User: What surface does this antibody Fv cover on its target, a ProQ/FinO family protein from Vibrio?

Target: MSKTMKNKVTNVSNSEKSDGKYLLKEQDVITNSKRERIKAAVQTLRSLFTKLPLEVGTGKEVREILRSHGHSHRDSSNAIYRFTSSKAYLLAIINGTVRYNPDGTPGSKITKQHRNEALLRLKKLRTKTGSKNSSK

Starting Fv: VH: QVQLQQSGAELMNPGASVKISCKSTGYNFLAYWIEWVKQRPGHGLEWMGEILPHNGKTNHNEKFKGKAIFTADASSNTAYMELSSLTSEDSAVYYCARNLRGYRPGMGYWGQGTLVTVSA VL: DVLMTQTPLSLPVSLGDQASISCRSSQTLLDSDGNNYLEWYLQKPGQSPKLLIYKASNRFSGVPDRVSGSGSGTDFTLKISRVEAEDLGVYYCFQVLSKPYTFGGGTKLEIK

Folding the sequences together gives this model.
Amino acid sequence: MSKTMKNKVTNVSNSEKSDGKYLLKEQDVITNSKRERIKAAVQTLRSLFTKLPLEVGTGKEVREILRSHGHSHRDSSNAIYRFTSSKAYLLAIINGTVRYNPDGTPGSKITKQHRNEALLRLKKLRTKTGSKNSSK
Amino acid sequence: QVQLQQSGAELMNPGASVKISCKSTGYNFLAYWIEWVKQRPGHGLEWMGEILPHNGKTNHNEKFKGKAIFTADASSNTAYMELSSLTSEDSAVYYCARNLRGYRPGMGYWGQGTLVTVSA
Amino acid sequence: DVLMTQTPLSLPVSLGDQASISCRSSQTLLDSDGNNYLEWYLQKPGQSPKLLIYKASNRFSGVPDRVSGSGSGTDFTLKISRVEAEDLGVYYCFQVLSKPYTFGGGTKLEIK
Repeated sequence: MSKTMKNKVTNVSNSEKSDGKYLLKEQDVITNSKRERIKAAVQTLRSLFTKLPLEVGTGKEVREILRSHGHSHRDSSNAIYRFTSSKAYLLAIINGTVRYNPDGTPGSKITKQHRNEALLRLKKLRTKTGSKNSSK
Repeated sequence: QVQLQQSGAELMNPGASVKISCKSTGYNFLAYWIEWVKQRPGHGLEWMGEILPHNGKTNHNEKFKGKAIFTADASSNTAYMELSSLTSEDSAVYYCARNLRGYRPGMGYWGQGTLVTVSA
Repeated sequence: DVLMTQTPLSLPVSLGDQASISCRSSQTLLDSDGNNYLEWYLQKPGQSPKLLIYKASNRFSGVPDRVSGSGSGTDFTLKISRVEAEDLGVYYCFQVLSKPYTFGGGTKLEIK
């Protein structure tokens, strides 16, 4: 039970002044804040990168675009991982013909190897989430 | 194809203001910086500043702070530069160019230039 | 501001010659990430500048391999191994490490 003012997270008081059933610890607030920041960065990715999948080796460029839009380096990296691991992204690889540069211009053709890897990753996602509809 | 299309030449009186447009097509306008570059005859090229269309953030060469205002309209994929209190020193060709911060592959795509002439 | 000095101001050549253009900066352009933030542009009469080289030595898309950049720190060179008519115009170096970003004064590559 360590209470700190680290990362200047002062939004939610560590006060336990509610009825005791719904108290938020500072660590829980920090975790929710991080989740919200990464979600915002993923939303920026979705709004900016509508032509998918992205070209191989452009992760640094995409991260710098996110940084220019106000996201931290770490949040940008986490968001890119989430974005490129999503069901929609994997389907774009499986069903697509070309990759796209971050600026929306066409790049290289999607290889059979990358298409097969995406299919395996998609199957793994379905097994991991069971039968519930978890991808959107 | 990536294209930046600038507005046409302007003949202006001293003391007036002028607004130059730079319409982008064929790429993700919101994601990239738009640079503004001035070229006077005999003076070469001069970086004026930049805008990021997504959030409107600008950086100015201090020399042009107060002279140039940068704006962008996401709905029309158009960046603008407004020059105020025009003098003969402002007679130049003005370029817009697309750039990427952090991985500076340079200004790989340029507008065609806009000639501004300030008459005496 | 970083001062960018280009030499020569004018470089007369014959087609097929090698051309070499120098750019010197008043401050190092080598960043802690190991990259030199120096670019080269060509401007032909009546045209917009065109990017040739970024990060001192990387050719932009569509730039022929007879055009090369080299150098580090404060001294940079653009070379054209066999000048063709399409290479004629004014060459500018440009630093993008320190704001305000600054151009060199230009080098005109022209026929003797």

Expert: It covers a helical patch, including Leu48, Glu61, Glu64, Ile65 and His69, and a loop around Asp103. Binder residues and substitutions carry HC (heavy chain) or LC (light chain), unprefixed residues are the target's, and numbering runs sequentially along each chain. All structures and outcomes here are computed predictions, not measurements.

User: Taking this Fv as the reference, would you expect HC N28L, L30E and L52R together to loosen its hold?

Expert: Yes, the predicted hold loosens, and the design has no reliable pose. In the reference, HC Asn28 hydrogen-bonds to the backbones of Leu48 and Asp103, HC Leu30 grazes Leu48 and His69, and HC Leu52 rests against His69. Losing a polar side chain and adding charges could each hurt, but their effects are inseparable here.

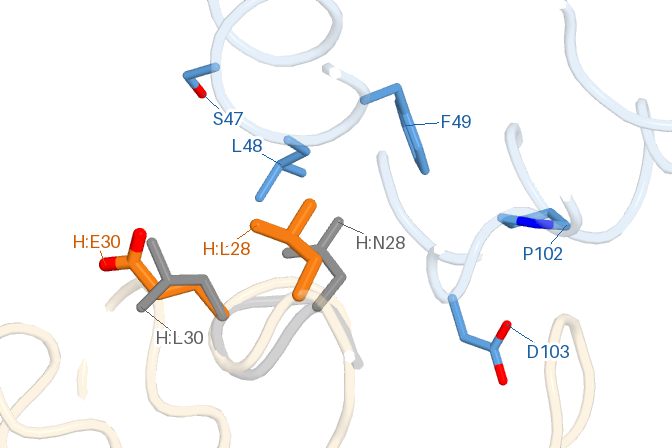
HC N28L and L30E overlaid on the earlier pose near Leu48 and Asp103, with old side chains gray, new ones orange and target residues blue. In every panel, a dashed line is a polar contact in that particular model; the text follows the consensus of the predictions, so the two can differ.

User: Briefly: HC A31F and binding?

Expert: It impairs predicted binding. HC Ala31 lightly touches Leu48, Ile65 and His69, whereas with phenylalanine the model cannot settle on a placement. The ring is probably too large for that space.

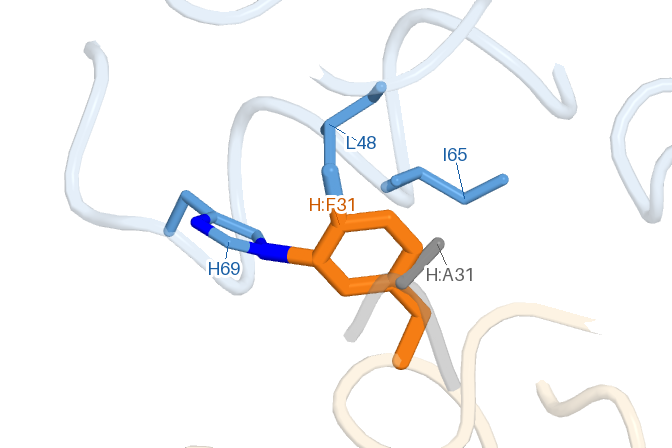
HC A31F beside Leu48, Ile65 and His69.

User: Does combining HC G26F, Y32I and Y103R do anything to binding at all?

Expert: Yes, it weakens modelled binding and leaves the docking uncertain. HC Gly26 skims the Asp103 loop, and HC Tyr103 lies against Lys60, Glu61 and Glu64. HC Tyr32 packs against Ile65 and hydrogen-bonds to Glu61 and the Asp103 backbone. Isoleucine lacks its hydroxyl, a plausible but unisolated cause.

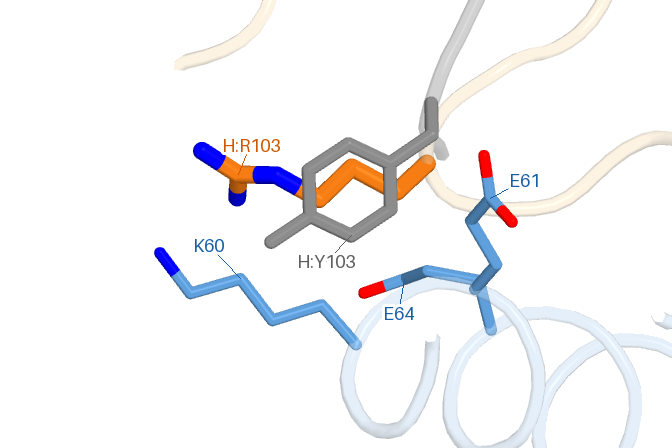
HC Y103R with Lys60, Glu61 and Glu64.

User: Is it correct to say that HC W33M outperforms the reference?

Expert: Correct; it is predicted to bind better and becomes the reference. HC Trp33 only brushes Ser68, and methionine makes no lasting contact, but the HC Gly102 backbone gains a hydrogen bond to Ser68. Removing the bulky ring may let CDR-H3 settle closer.

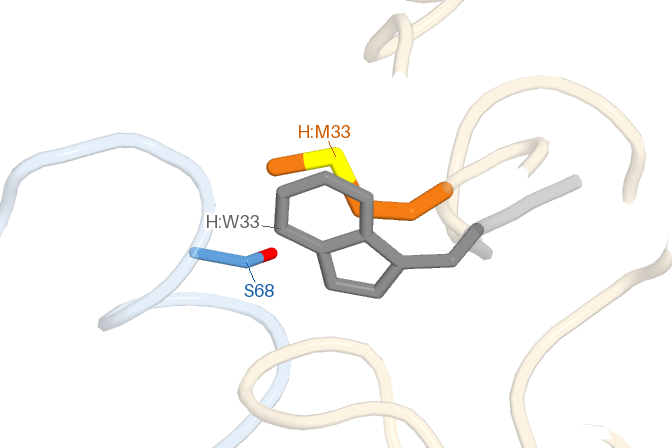
HC W33M near Ser68.

User: Evaluate the effect of HC L52M, H54I and L100D on affinity.

Expert: Predicted affinity drops sharply, with no trustworthy pose. In the current reference, HC Leu52 meets His69, HC Leu100 grazes Glu61, and HC His54 hydrogen-bonds to Ser47 while nestling against Leu48 and His69. Isoleucine cannot make that side-chain bond, though any of these substitutions may contribute.

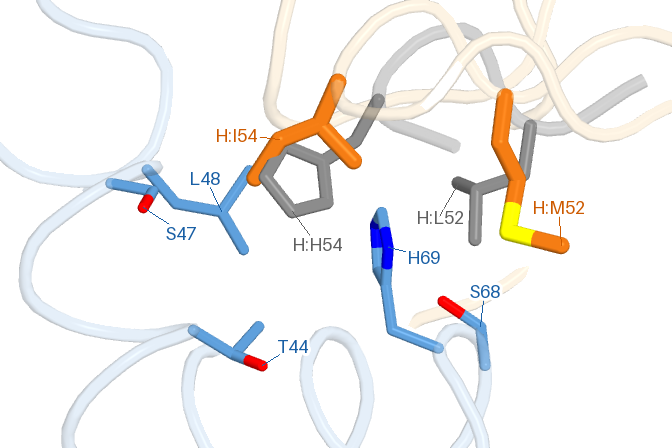
HC H54I and L52M around Ser47, Leu48 and His69.

User: Should HC L52N be considered a gain-of-binding design?

Expert: No, it is predicted to lose binding. Leucine packs against His69, while asparagine only skims Ser68 and His69. In this setting, it seems to give up nonpolar contact without earning a hydrogen bond.

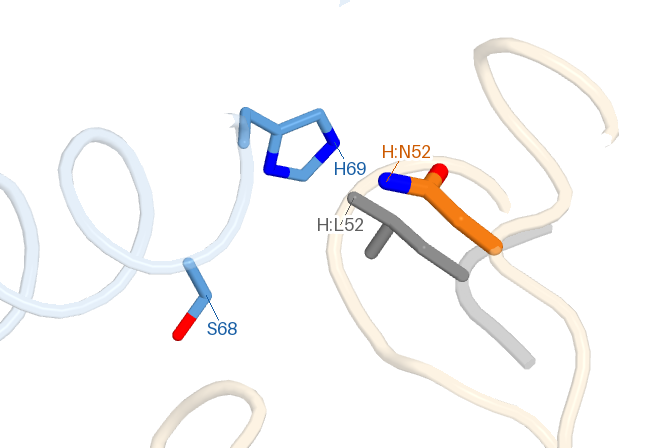
HC L52N beside Ser68 and His69.

User: Would you expect HC Y103S to loosen the hold?

Expert: No, the modelled hold is about the same, so the reference stays. HC Tyr103 lies against Glu64 and Arg67 and hydrogen-bonds to the latter, whereas serine touches Ser68. The ring's contacts appear dispensable.

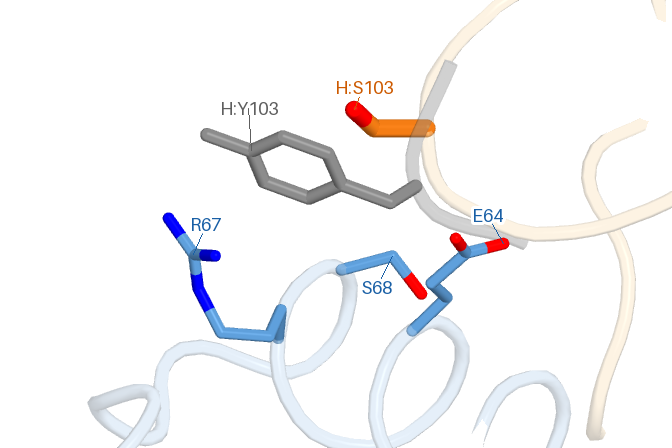
HC Y103S with Glu64, Arg67 and Ser68.

User: Briefly: HC A31V and binding?

Expert: It impairs computed binding. Valine keeps alanine's contact with Ile65 and adds Leu48, but HC Asn28 loses its packing against Asp103 and a hydrogen bond to the Pro102 backbone. The extra bulk may nudge CDR-H1, costing more than it gains here.

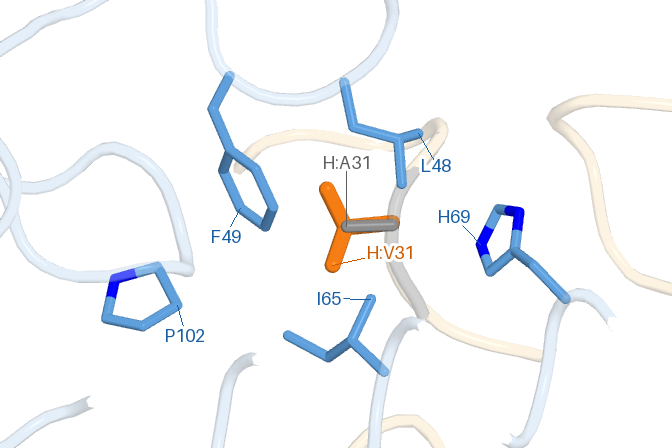
HC A31V among Leu48, Ile65 and Pro102.

User: Does HC N28S do anything to binding at all?

Expert: Yes, it greatly weakens predicted binding. HC Asn28 links the backbones of Leu48, Pro102 and Asp103 through hydrogen bonds, and with serine no convincing pose emerges. In this reference, the shorter side chain probably cannot span that gap.

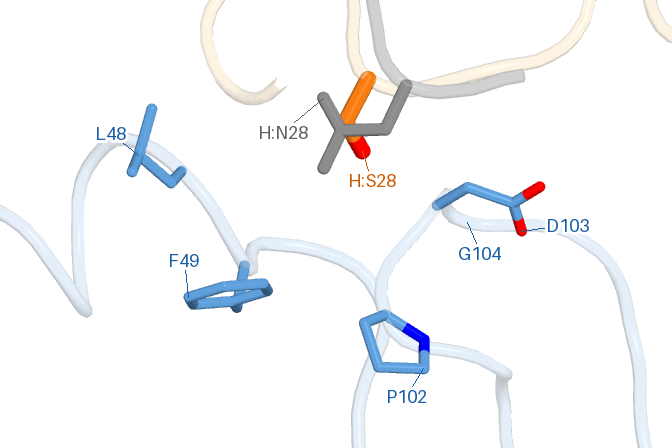
HC N28S near Leu48, Pro102 and Asp103.

User: Is it correct to say that HC R101I outperforms the reference?

Expert: Incorrect; it is predicted to underperform. HC Arg101 forms a salt bridge with Glu64, which isoleucine hardly reaches. The pose shifts, bringing HC Leu100 against Glu64 and Ile65 but breaking the bonds from HC Asn28 to Pro102 and HC Gly102 to Ser68. The charge pair likely helps position the binder.

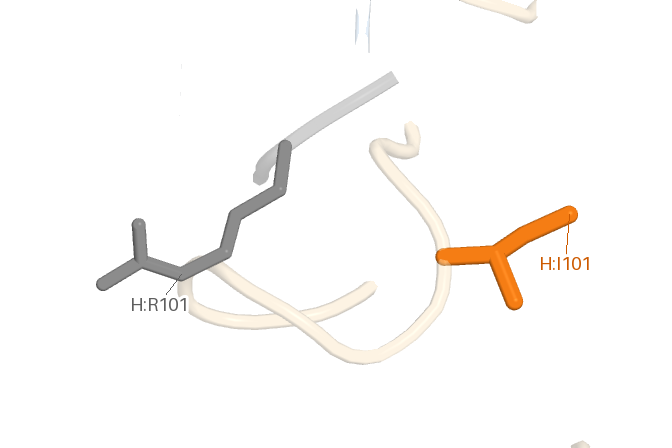
HC R101I, with the old binder overlaid on the new pose and no target residue near enough to draw.

User: Evaluate the effect of HC L100D alone on affinity.

Expert: Predicted affinity decreases. Leucine grazes Glu61, while aspartate has no stable contact. The binder shifts, and HC Gly102 loses its bond to Ser68. Repulsion from Glu61 and Glu64 is a reasonable guess.

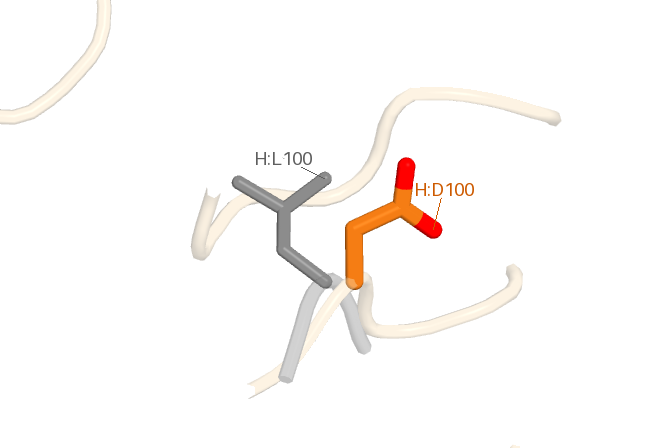
HC L100D, with no target residue close enough to show.

User: Should HC A31V, Y103S and P105S together be considered a gain-of-binding design?

Expert: Yes, it gains predicted binding and becomes the reference. HC Val31 again adds Leu48, HC Ser103 trades Glu64 and Arg67 for a light touch on Ser68, and position 105 makes no steady contact before or after. HC Arg101 now also meets Glu61, and LC Lys55 gains a salt bridge with Glu64. Against that, HC Asn28 loses its Pro102 bond and Asp103 packing, and HC Tyr32 its Glu61 bond.

Neither HC A31V nor Y103S helps alone. Replacing proline may let CDR-H3 adjust, but that substitution is never isolated, so the credit belongs to the combination.

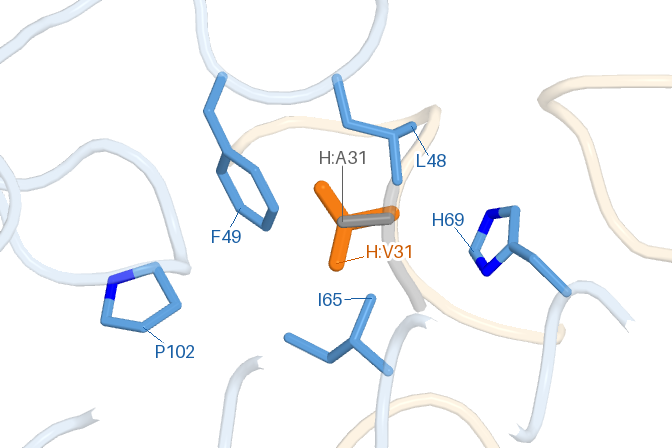
HC A31V with Leu48, Phe49 and Ile65.

User: Would you expect HC Y32R, R98L and S103G together to loosen the hold?

Expert: Yes, the predicted hold loosens greatly, and no dependable pose remains. In the reference, HC Tyr32 rests on Asp103 and bonds to its backbone, HC Arg98 brushes Asp103, and HC Ser103 brushes Ser68. Tyrosine has the most contact to lose, which makes it a suspect without proving the case.

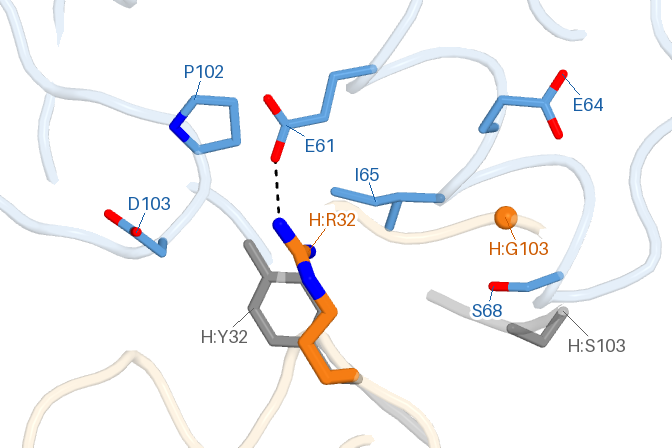
HC Y32R and S103G near Glu61, Ser68 and Asp103.

User: Briefly: HC N28S, I34M and L52N together, and binding?

Expert: They improve predicted binding greatly, giving a new reference. HC Ser28 gives up asparagine's bond to Leu48, keeps the backbone pairing with Asp103 and adds a hydrogen bond to that residue's backbone. HC Asn52 hydrogen-bonds to His69, where leucine only packed. Position 34 has no steady target contact either way. HC Val31 gains Phe49 and HC Met33 settles against Ser68 and His69, although HC His54 loses its Ser47 bond.

HC N28S and L52N each hurt alone in an earlier reference. Perhaps HC Met34 or the intervening substitutions reseat the loops so that short polar groups find partners.

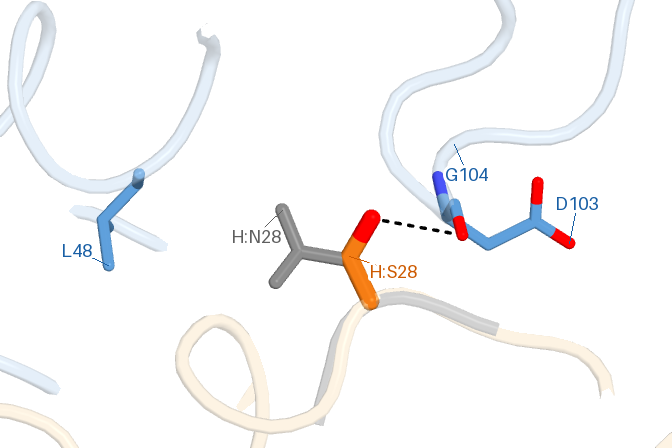
HC N28S beside Leu48, Asp103 and Gly104.

User: Does HC N52Y do anything to binding at all?

Expert: Yes, it sharply weakens modelled binding. Tyrosine replaces asparagine's bond to His69 with one to the Ser68 backbone and packs against both residues, while HC Tyr32 gains Ile65. However, HC Val31 loses a backbone hydrogen bond to His69, and HC Met33 loses Ser68 and His69. The large ring seems to crowd its neighbours off the helix.

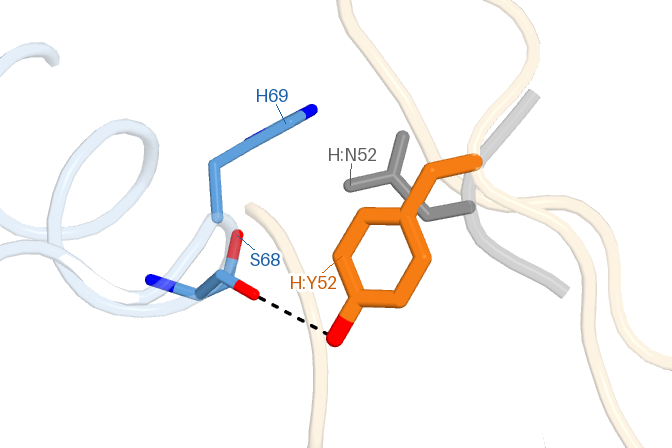
HC N52Y against Ser68 and His69.

User: Which design is best overall?

Expert: The one carrying HC N28S, A31V, W33M, I34M, L52N, Y103S and P105S. It is predicted to bind far better than the start, with a confidently modelled interface.

Final Fv: VH: QVQLQQSGAELMNPGASVKISCKSTGYSFLVYMMEWVKQRPGHGLEWMGEINPHNGKTNHNEKFKGKAIFTADASSNTAYMELSSLTSEDSAVYYCARNLRGSRSGMGYWGQGTLVTVSA VL: DVLMTQTPLSLPVSLGDQASISCRSSQTLLDSDGNNYLEWYLQKPGQSPKLLIYKASNRFSGVPDRVSGSGSGTDFTLKISRVEAEDLGVYYCFQVLSKPYTFGGGTKLEIK

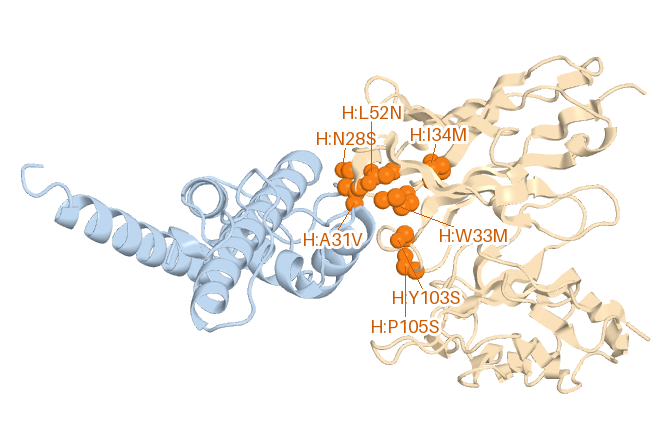
The final complex, target pale blue and binder pale orange, with side chains that differ from the start as orange spheres.

User: What does this target want from a binder?

Expert: The predictions favor modestly sized side chains around its hydrophobic patch and His69: HC Val31 against Leu48, Phe49 and Ile65, flexible HC Met33 against Ser68 and His69, and HC Asn52 bonding to His69. HC His54 covers Thr44, Ser47, Leu48 and His69. The Asp103 backbone takes hydrogen bonds from HC Ser28 and Tyr32, and acidic Glu64 suits a positive partner such as HC Arg101. The case for HC Tyr32 and His54 is less certain, since they are only replaced in groups.

The predictions disfavor large aromatics at HC positions 31, 33 and 52, aspartate at HC position 100, and losing HC Arg101. They favor HC Ser28, Val31 and Asn52 only in combination with other substitutions, since each lowers predicted binding when introduced alone.